# Reading a minibinder interface, swap by swap

The starting design is a 91-residue minibinder set against a pyridoxamine 5'-phosphate oxidase family protein from Bacillales. All structures and binding outcomes here come from computation, with nothing measured.

Target sequence: MAKLPRELYGLFNGQDLHSKQHEAMMLLSVSKAGYPHTAMVSVGEVVAISDDTLRLALWPNSLTTGNITRTGKAMLVVFYNGKACYLTLDLQPLPELTDPKYPLKRFIAHLTELRVDTAKYADITSGVQIQLKNSEEVLIRWQETLEELLK

Starting binder: SRLLSMYSPEVREIIKKYFVLVMREIEEAGNDPDSNQDPFDVMDEYAEEALEVARERGLNVSKRQILRGFYRLYYYFSKRGWDEEILRRIN

Backbone model:
């Protein structure tokens, strides 16, 4: 069974969101037409609850959520700490909350495979980096989103 | 449905009016939060406009309270499909 490396567990531990606010990663799913579909997610939408299980908060009507609901499968692509990490996930929906603060669908995700992709001829210098335009409001929403995700 | 019963009738109608605009903008973006418009940003923009109108009418409501109303409506319709006629009946 695949396990999250210490660095990735630390990235997704639901803490220190301010210091992680610039990190973004890609969530890949399979469309009805059989093509990969991508969406960006952040540390405010993904939390590890163990070294092999994560929870995700996604928009209920997104193409990504539709693909995941239909297939039960996704891949999380993370460029972090000089490494490209490809997390193969099996997902199921979590129960709906009564009167949630945020209108997001919650999933439990089981890590079935982890690949670390490196090359001898080159070093990875960065992944996707973002700059929040209103970091105070977003960080509050992220913290509250993770609190609901962990219920 | 009593999704908005915690709001005064005047605030409730402002929330409903601006929520129509939220849904229209999300639908124009192809109803795909993964692509061009983060629904949080759309809701934030219209909550600011709704707050200005509420303030002009002397109503006591915060932006966070307006956003909460939008979130309740969005979640409700995400399970049932968007229907402006049903919105009109919500209390």
């Amino acid at each position: 069974m695949a396990k999250l490396p210490r660095e990735l567990y630390g990235l997704f531990n639901g803490q220190d969101l301010h210091s992680k606010q610039h990190e973004a990663m890609m969530l890949l799913s399979v469309s009805k037409a059989g093509y990969p579909h991508t969406a960006m997610v952040s540390v405010g939408e993904v939390v590890a609850i163990s070294d092999d299980t994560l929870r995700l908060a996604l928009w209920p009507n997104s193409l990504t959520t539709g693909n995941i609901t239909r297939t039960g499968k996704a891949m999380l692509v993370v460029f972090y700490n000089g490494k490209a990490c490809y997390l193969t996930l099996d997902l199921q929906p979590l129960p709906e909350l009564t009167d949630p603060k945020y209108p997001l669908k919650r999933f439990i995700a089981h890590l079935t495979e982890l690949r670390v992709d490196t090359a001898k001829y080159a070093d990875i210098t960065s992944g996707v980096q973002i700059q929040l335009k209103n970091s105070e409001e977003v960080l509050i929403r992220w913290q509250e989103t993770l609190e609901e995700l962990l219920k | 449905s009593r999704l908005l019963s915690m709001y005064s009738p005047e605030v409730r109608e402002i929330i409903k009016k601006y929520f129509v605009l939220v849904m229209r903008e999300i639908e124009e973006a192809g109803n795909d939060p993964d692509s061009n418009q983060d629904p949080f940003d759309v809701m934030d923009e219209y909550a600011e406009e709704a707050l200005e109108v509420a303030r002009e009418r002397g109503l006591n409501v915060s932006k966070r309270q307006i956003l909460r109303g939008f979130y309740r409506l969005y979640y409700y319709f995400s399970k049932r499909g968007w229907d402006e006629e049903i919105l009109r009946r919500i209390n």

The binder rests on the target through a loop and its second and third helices. In the loop, D34 hydrogen bonds to target H37 and T64. On helix 2, P39 and F40 lie against target W59. Helix 3 lays Y71, Y74 and Y75 around target P103, while R68, R72 and K79 form salt bridges with target D99 and E96.

Each design is compared with the running best, initially this one. Swaps always name binder residues.

## Helix 3 and its neighbours

What does P39→I + S78→H, one swap in each contacting helix, do?

Result: The pair is predicted to weaken binding. I39 still meets target W59, and H78 still meets target P60, but binder P33 loses its contact with W59. A subtly altered fit may be responsible, though neither swap can be singled out.

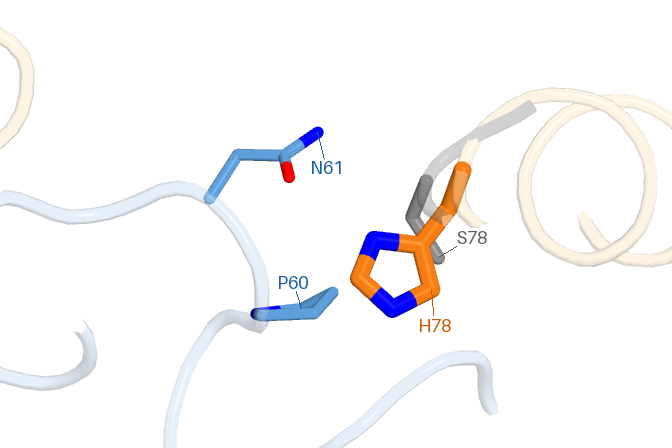
S78→H beside target P60 and N61, with the old side chain gray, the new one orange and target residues blue. Only one of the repeated predictions is pictured each time, with dashes for its possible hydrogen bonds; a bond that most other predictions lack is treated as absent in the text.

How does W82→Y, in the loop after helix 3, fare?

Result: Computed binding is about unchanged, and the starting design stays. Neither aromatic ring keeps steady contact with the target, which probably explains the indifference.

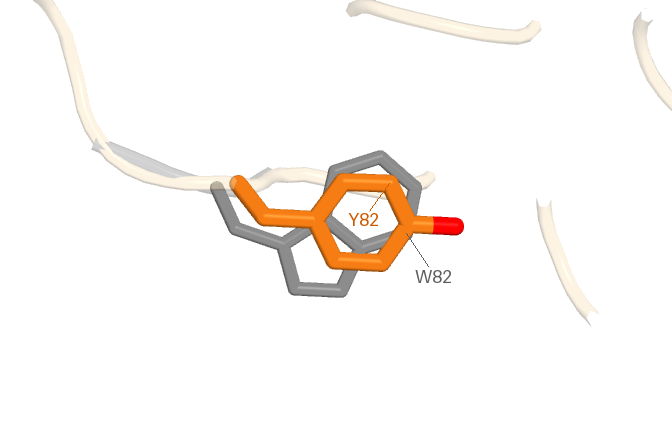
W82→Y, with no target residue near enough to draw.

What follows from R68→I + Y74→K, both on helix 3?

Result: Computed binding goes down sharply, and the binder can no longer be placed reliably. R68 had paired with target D99 and hydrogen bonded to the backbone of D99 and P100, which isoleucine's side chain cannot do. Y74 had covered target W59, P60 and P103, a largely nonpolar patch that seems ill suited to lysine. Either loss could matter.

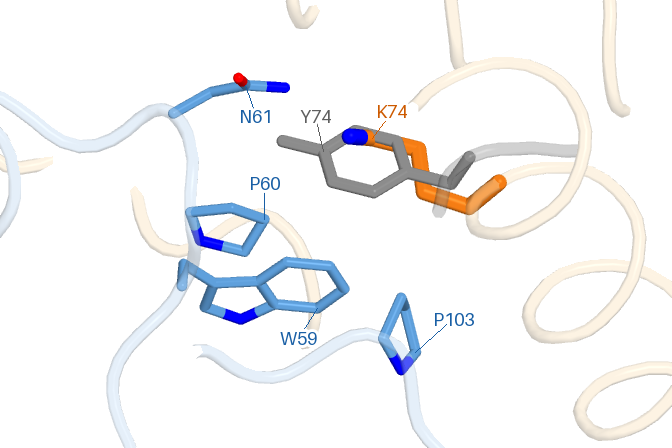
Y74→K with target W59, P60, N61 and P103.

Where does D32→N + Y75→H, in the contacting loop and helix 3, lead?

Result: The predicted effect is strongly negative. H75 keeps the tyrosine's partners, target P100 and P103, but N32 drifts from target L63. Binder P33 also leaves target W59 and S62, and D34 loses its hydrogen bond to target H37. The loop appears to loosen, although the smaller, more polar ring at 75 may contribute.

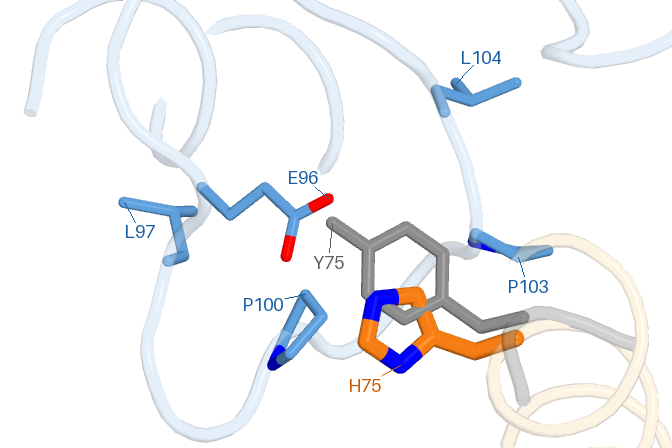
Y75→H among target E96, L97, P100, P103 and L104.

And R68→V + S78→Y, again on helix 3?

Result: This design is expected to reduce affinity greatly, and no dependable bound arrangement emerges. Valine, like isoleucine, cannot supply the salt bridge to target D99. Tyrosine may also crowd target P60, where a small serine sat.

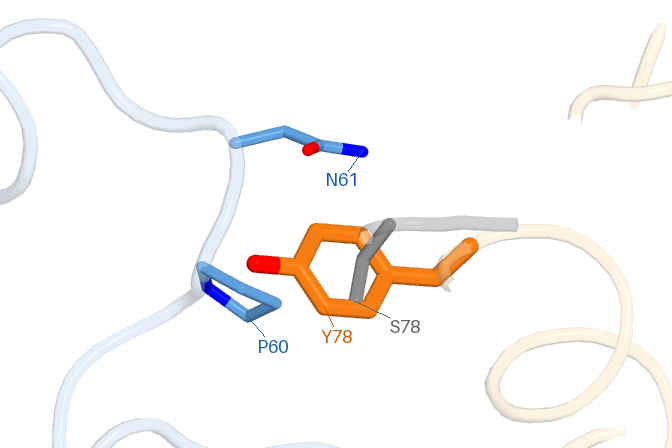
S78→Y next to target P60 and N61.

## Around the target's W59

What happens with N31→P + P39→M, in the contacting loop and helix 2?

Result: These swaps are predicted to strengthen binding greatly, and both enter the running best. N31 only grazed target N61, and P31 has no lasting contact. M39 lies on target W59, as proline did. The gain appears at binder N36, which now hydrogen bonds to target E45 and the backbone of target A57. A stiffer loop or a flexible methionine might let this stretch settle. Simply removing P39 seems insufficient, given the earlier design with isoleucine.

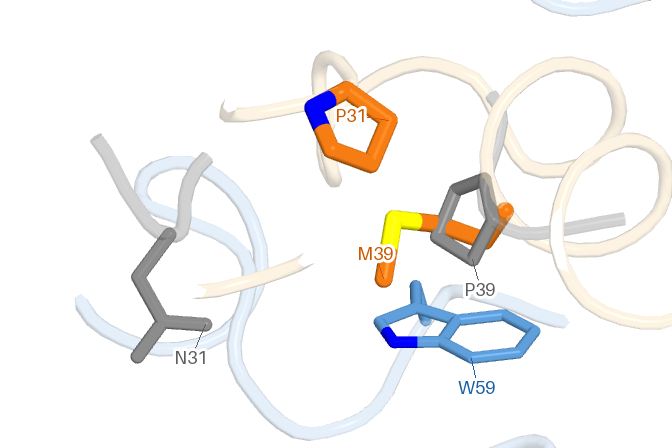
N31→P + P39→M, with target W59.

How does helix 3 respond to Y74→N + K79→Q?

Result: Computed binding goes down. In the running best, Y74 hydrogen bonds to target W59 and N61 and covers W59, P60 and P103. The shorter asparagine reaches only W59. Q79 trades a salt bridge with target E96 for a hydrogen bond, and binder R64 loses its pairing with target E144. Less buried surface and weaker charge pairing are plausible causes.

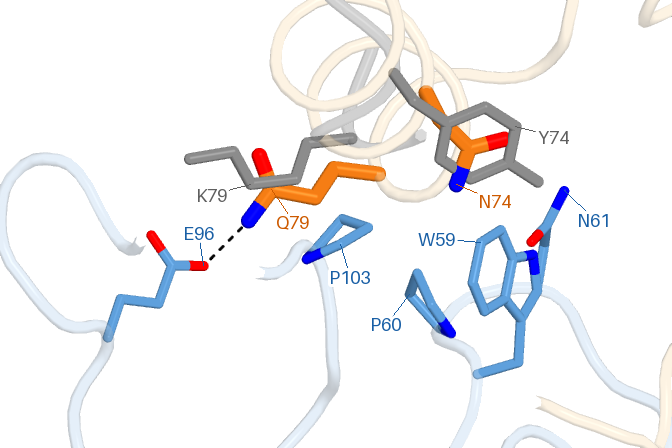
Y74→N + K79→Q near target W59, P60, N61, E96 and P103.

What about N36→Y + F40→S on helix 2?

Result: The predicted effect is severely negative, leaving the binder's position uncertain. N36 had hydrogen bonded to target E45 and the backbone of A57 and W59, a spot where tyrosine may be too large. F40 had nestled among target W59, Y102, P103, L104 and R141, a space serine can hardly fill.

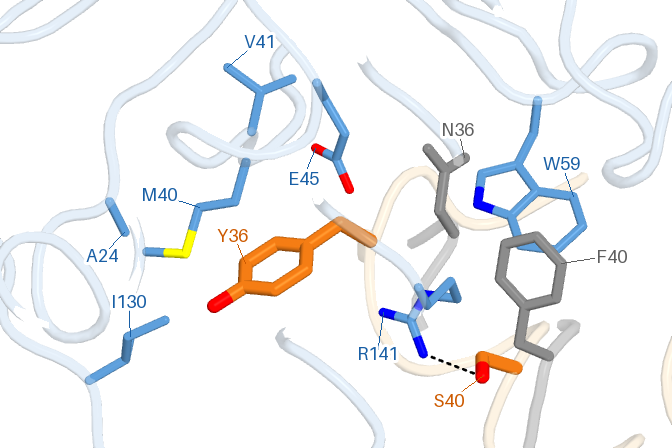
N36→Y + F40→S with target A24, M40, V41, E45, W59, I130 and R141.

## Helix 2 and the loop before it

What comes of D34→I + N36→H?

Result: Expected affinity holds about level, so neither swap is kept. I34 gives up the aspartate's hydrogen bonds to target H37 and T64 but makes a backbone-to-backbone bond with target M40. H36 still bonds to target E45 and rests against W59, without asparagine's bonds to the target backbone. Binder P31 and D32 gain contacts with target L63 and H37, respectively, so gains may offset losses.

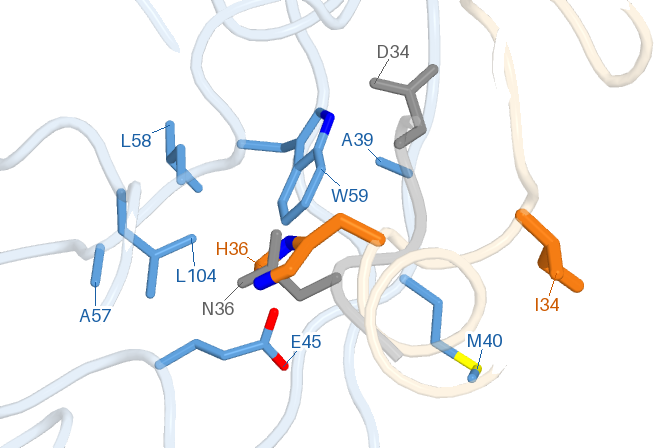
D34→I + N36→H amid target A39, M40, E45, A57, L58, W59 and L104.

What does Q37→E do on its own?

Result: It is expected to enhance affinity and joins the running best. Glutamine's hydrogen bond to target R141 becomes a salt bridge, and E37 also hydrogen bonds to target W142 and touches V138. These gains apparently outweigh any repulsion from nearby target E45.

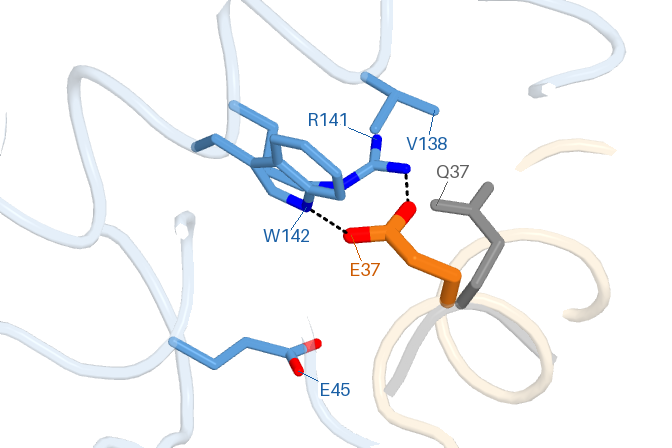
Q37→E with target E45, V138, R141 and W142.

How does D32→G + W82→Y, in separate loops, compare?

Result: Predicted binding weakens. D32 had no steady partner, G32 only brushes target L63, and position 82 stays clear of the target. Binder P33 loses target S62, and E37 loses target V138. Since W82→Y alone made little difference earlier, glycine is the likelier cause, perhaps by changing the loop's shape.

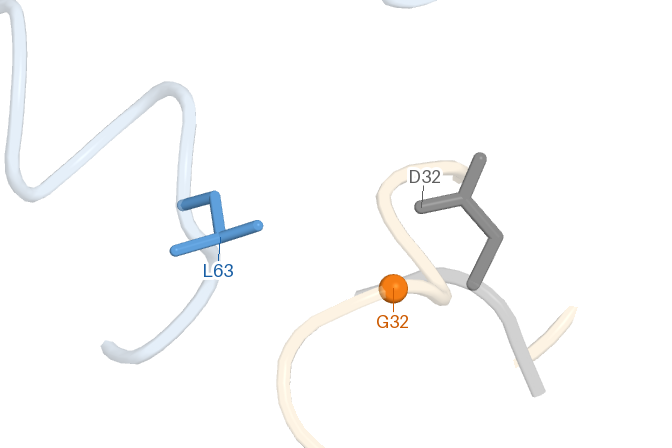
D32→G near target L63, with the old binder laid onto the new pose.

What is the effect of P33→G + F40→L?

Result: Computed binding falls steeply. P33 had rested on target S62, whereas G33 scarcely reaches S62 or W59. L40 keeps most of phenylalanine's partners but loses target L104, and binder D34 loses its bond to the backbone of target T64. A floppier loop and a less well filled pocket could both contribute.

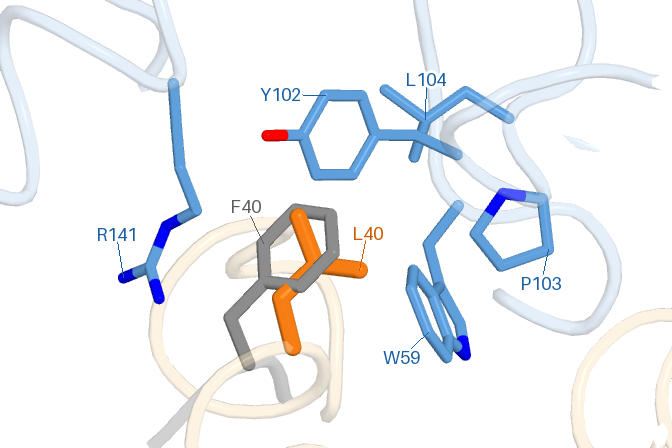
F40→L among target W59, Y102, P103, L104 and R141.

Where does M43→F + E52→K, both on helix 2, leave the design?

Result: The predicted effect is positive, and both swaps pass into the running best. F43 lies on target W59, as methionine did, and binder D44 gains a salt bridge with target R141. The ring may fit tryptophan more snugly. Position 52 has no steady contact before or after, but its charge reversal could act indirectly, so the credit remains undivided.

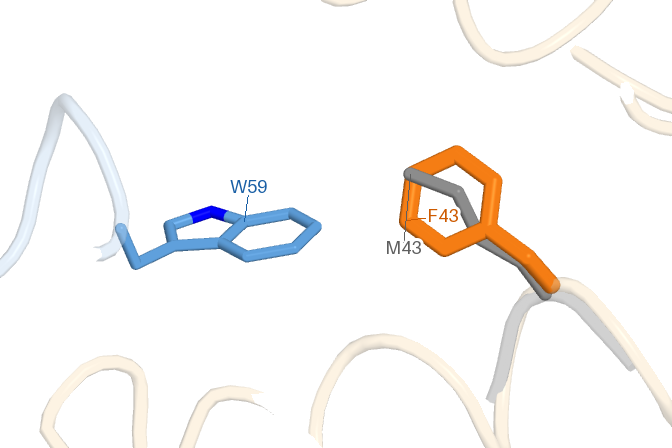
M43→F beside target W59.

What does F40→K + Y75→F, across helices 2 and 3, bring?

Result: The design is expected to reduce affinity. K40 hydrogen bonds to target T145 and still touches Y102 and R141, but lets go of W59, P103 and L104. F75 retains target P100 and P103 and adds E96. The lost nonpolar contact at 40 is the more evident suspect, and a new salt bridge from binder D41 to target R141 apparently cannot compensate.

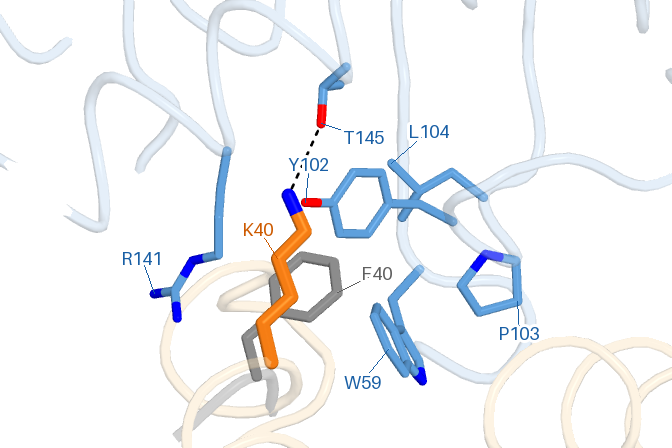
F40→K with target W59, Y102, P103, L104, R141 and T145.

How does the single swap E37→Y fare?

Result: It is predicted to weaken binding greatly. Y37 hydrogen bonds to target S42 and touches I130, abandoning glutamate's links to target R141, W142 and V138. Binder N36 loses its bonds to the target backbone, and F40 loses target P103, suggesting that the bulky ring also unsettles its neighbours.

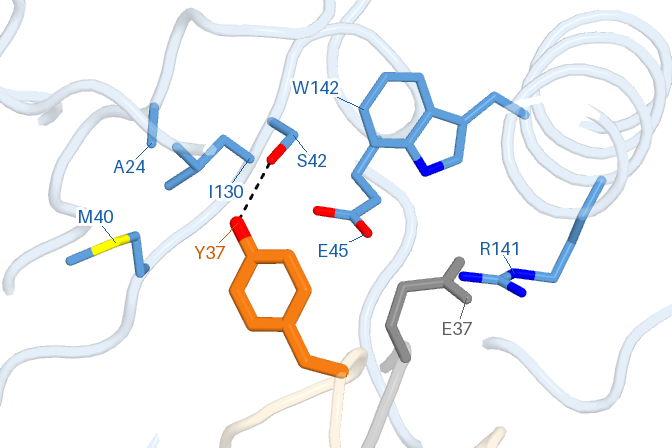
E37→Y among target A24, M40, S42, E45, I130, R141 and W142.

## What this target wants

The best design overall carries N31→P + Q37→E + P39→M + M43→F + E52→K. Its interface is modelled confidently, and its predicted binding is far stronger than the start's.

Final binder: SRLLSMYSPEVREIIKKYFVLVMREIEEAGPDPDSNEDMFDVFDEYAEEALKVARERGLNVSKRQILRGFYRLYYYFSKRGWDEEILRRIN

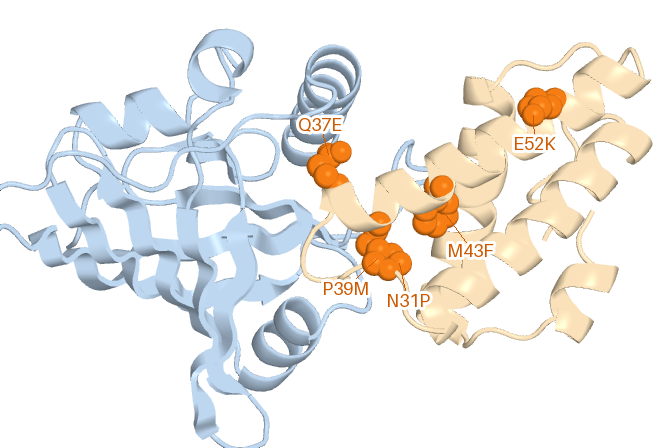
The final complex, with the target pale blue, the binder pale orange and side chains that differ from the start as orange spheres.

The predictions favor nonpolar and aromatic cover for target W59 and the P100–L104 loop, supplied by binder M39, F40, F43, Y71, Y74 and Y75. Around that core, they favor glutamate at 37 facing target R141 and W142, a compact hydrogen-bonding residue at 36 for target E45, and positive side chains at 68, 72 and 79 for target D99 and E96. Position 82 tolerates tyrosine, and the I34 and H36 pair is tolerated too.

The clearest thing to avoid is tyrosine at 37. The predictions also disfavor designs that replace F40, Y74 or R68, enlarge S78, or alter D32 or P33, though those lessons come from paired swaps and are less certain for any one position.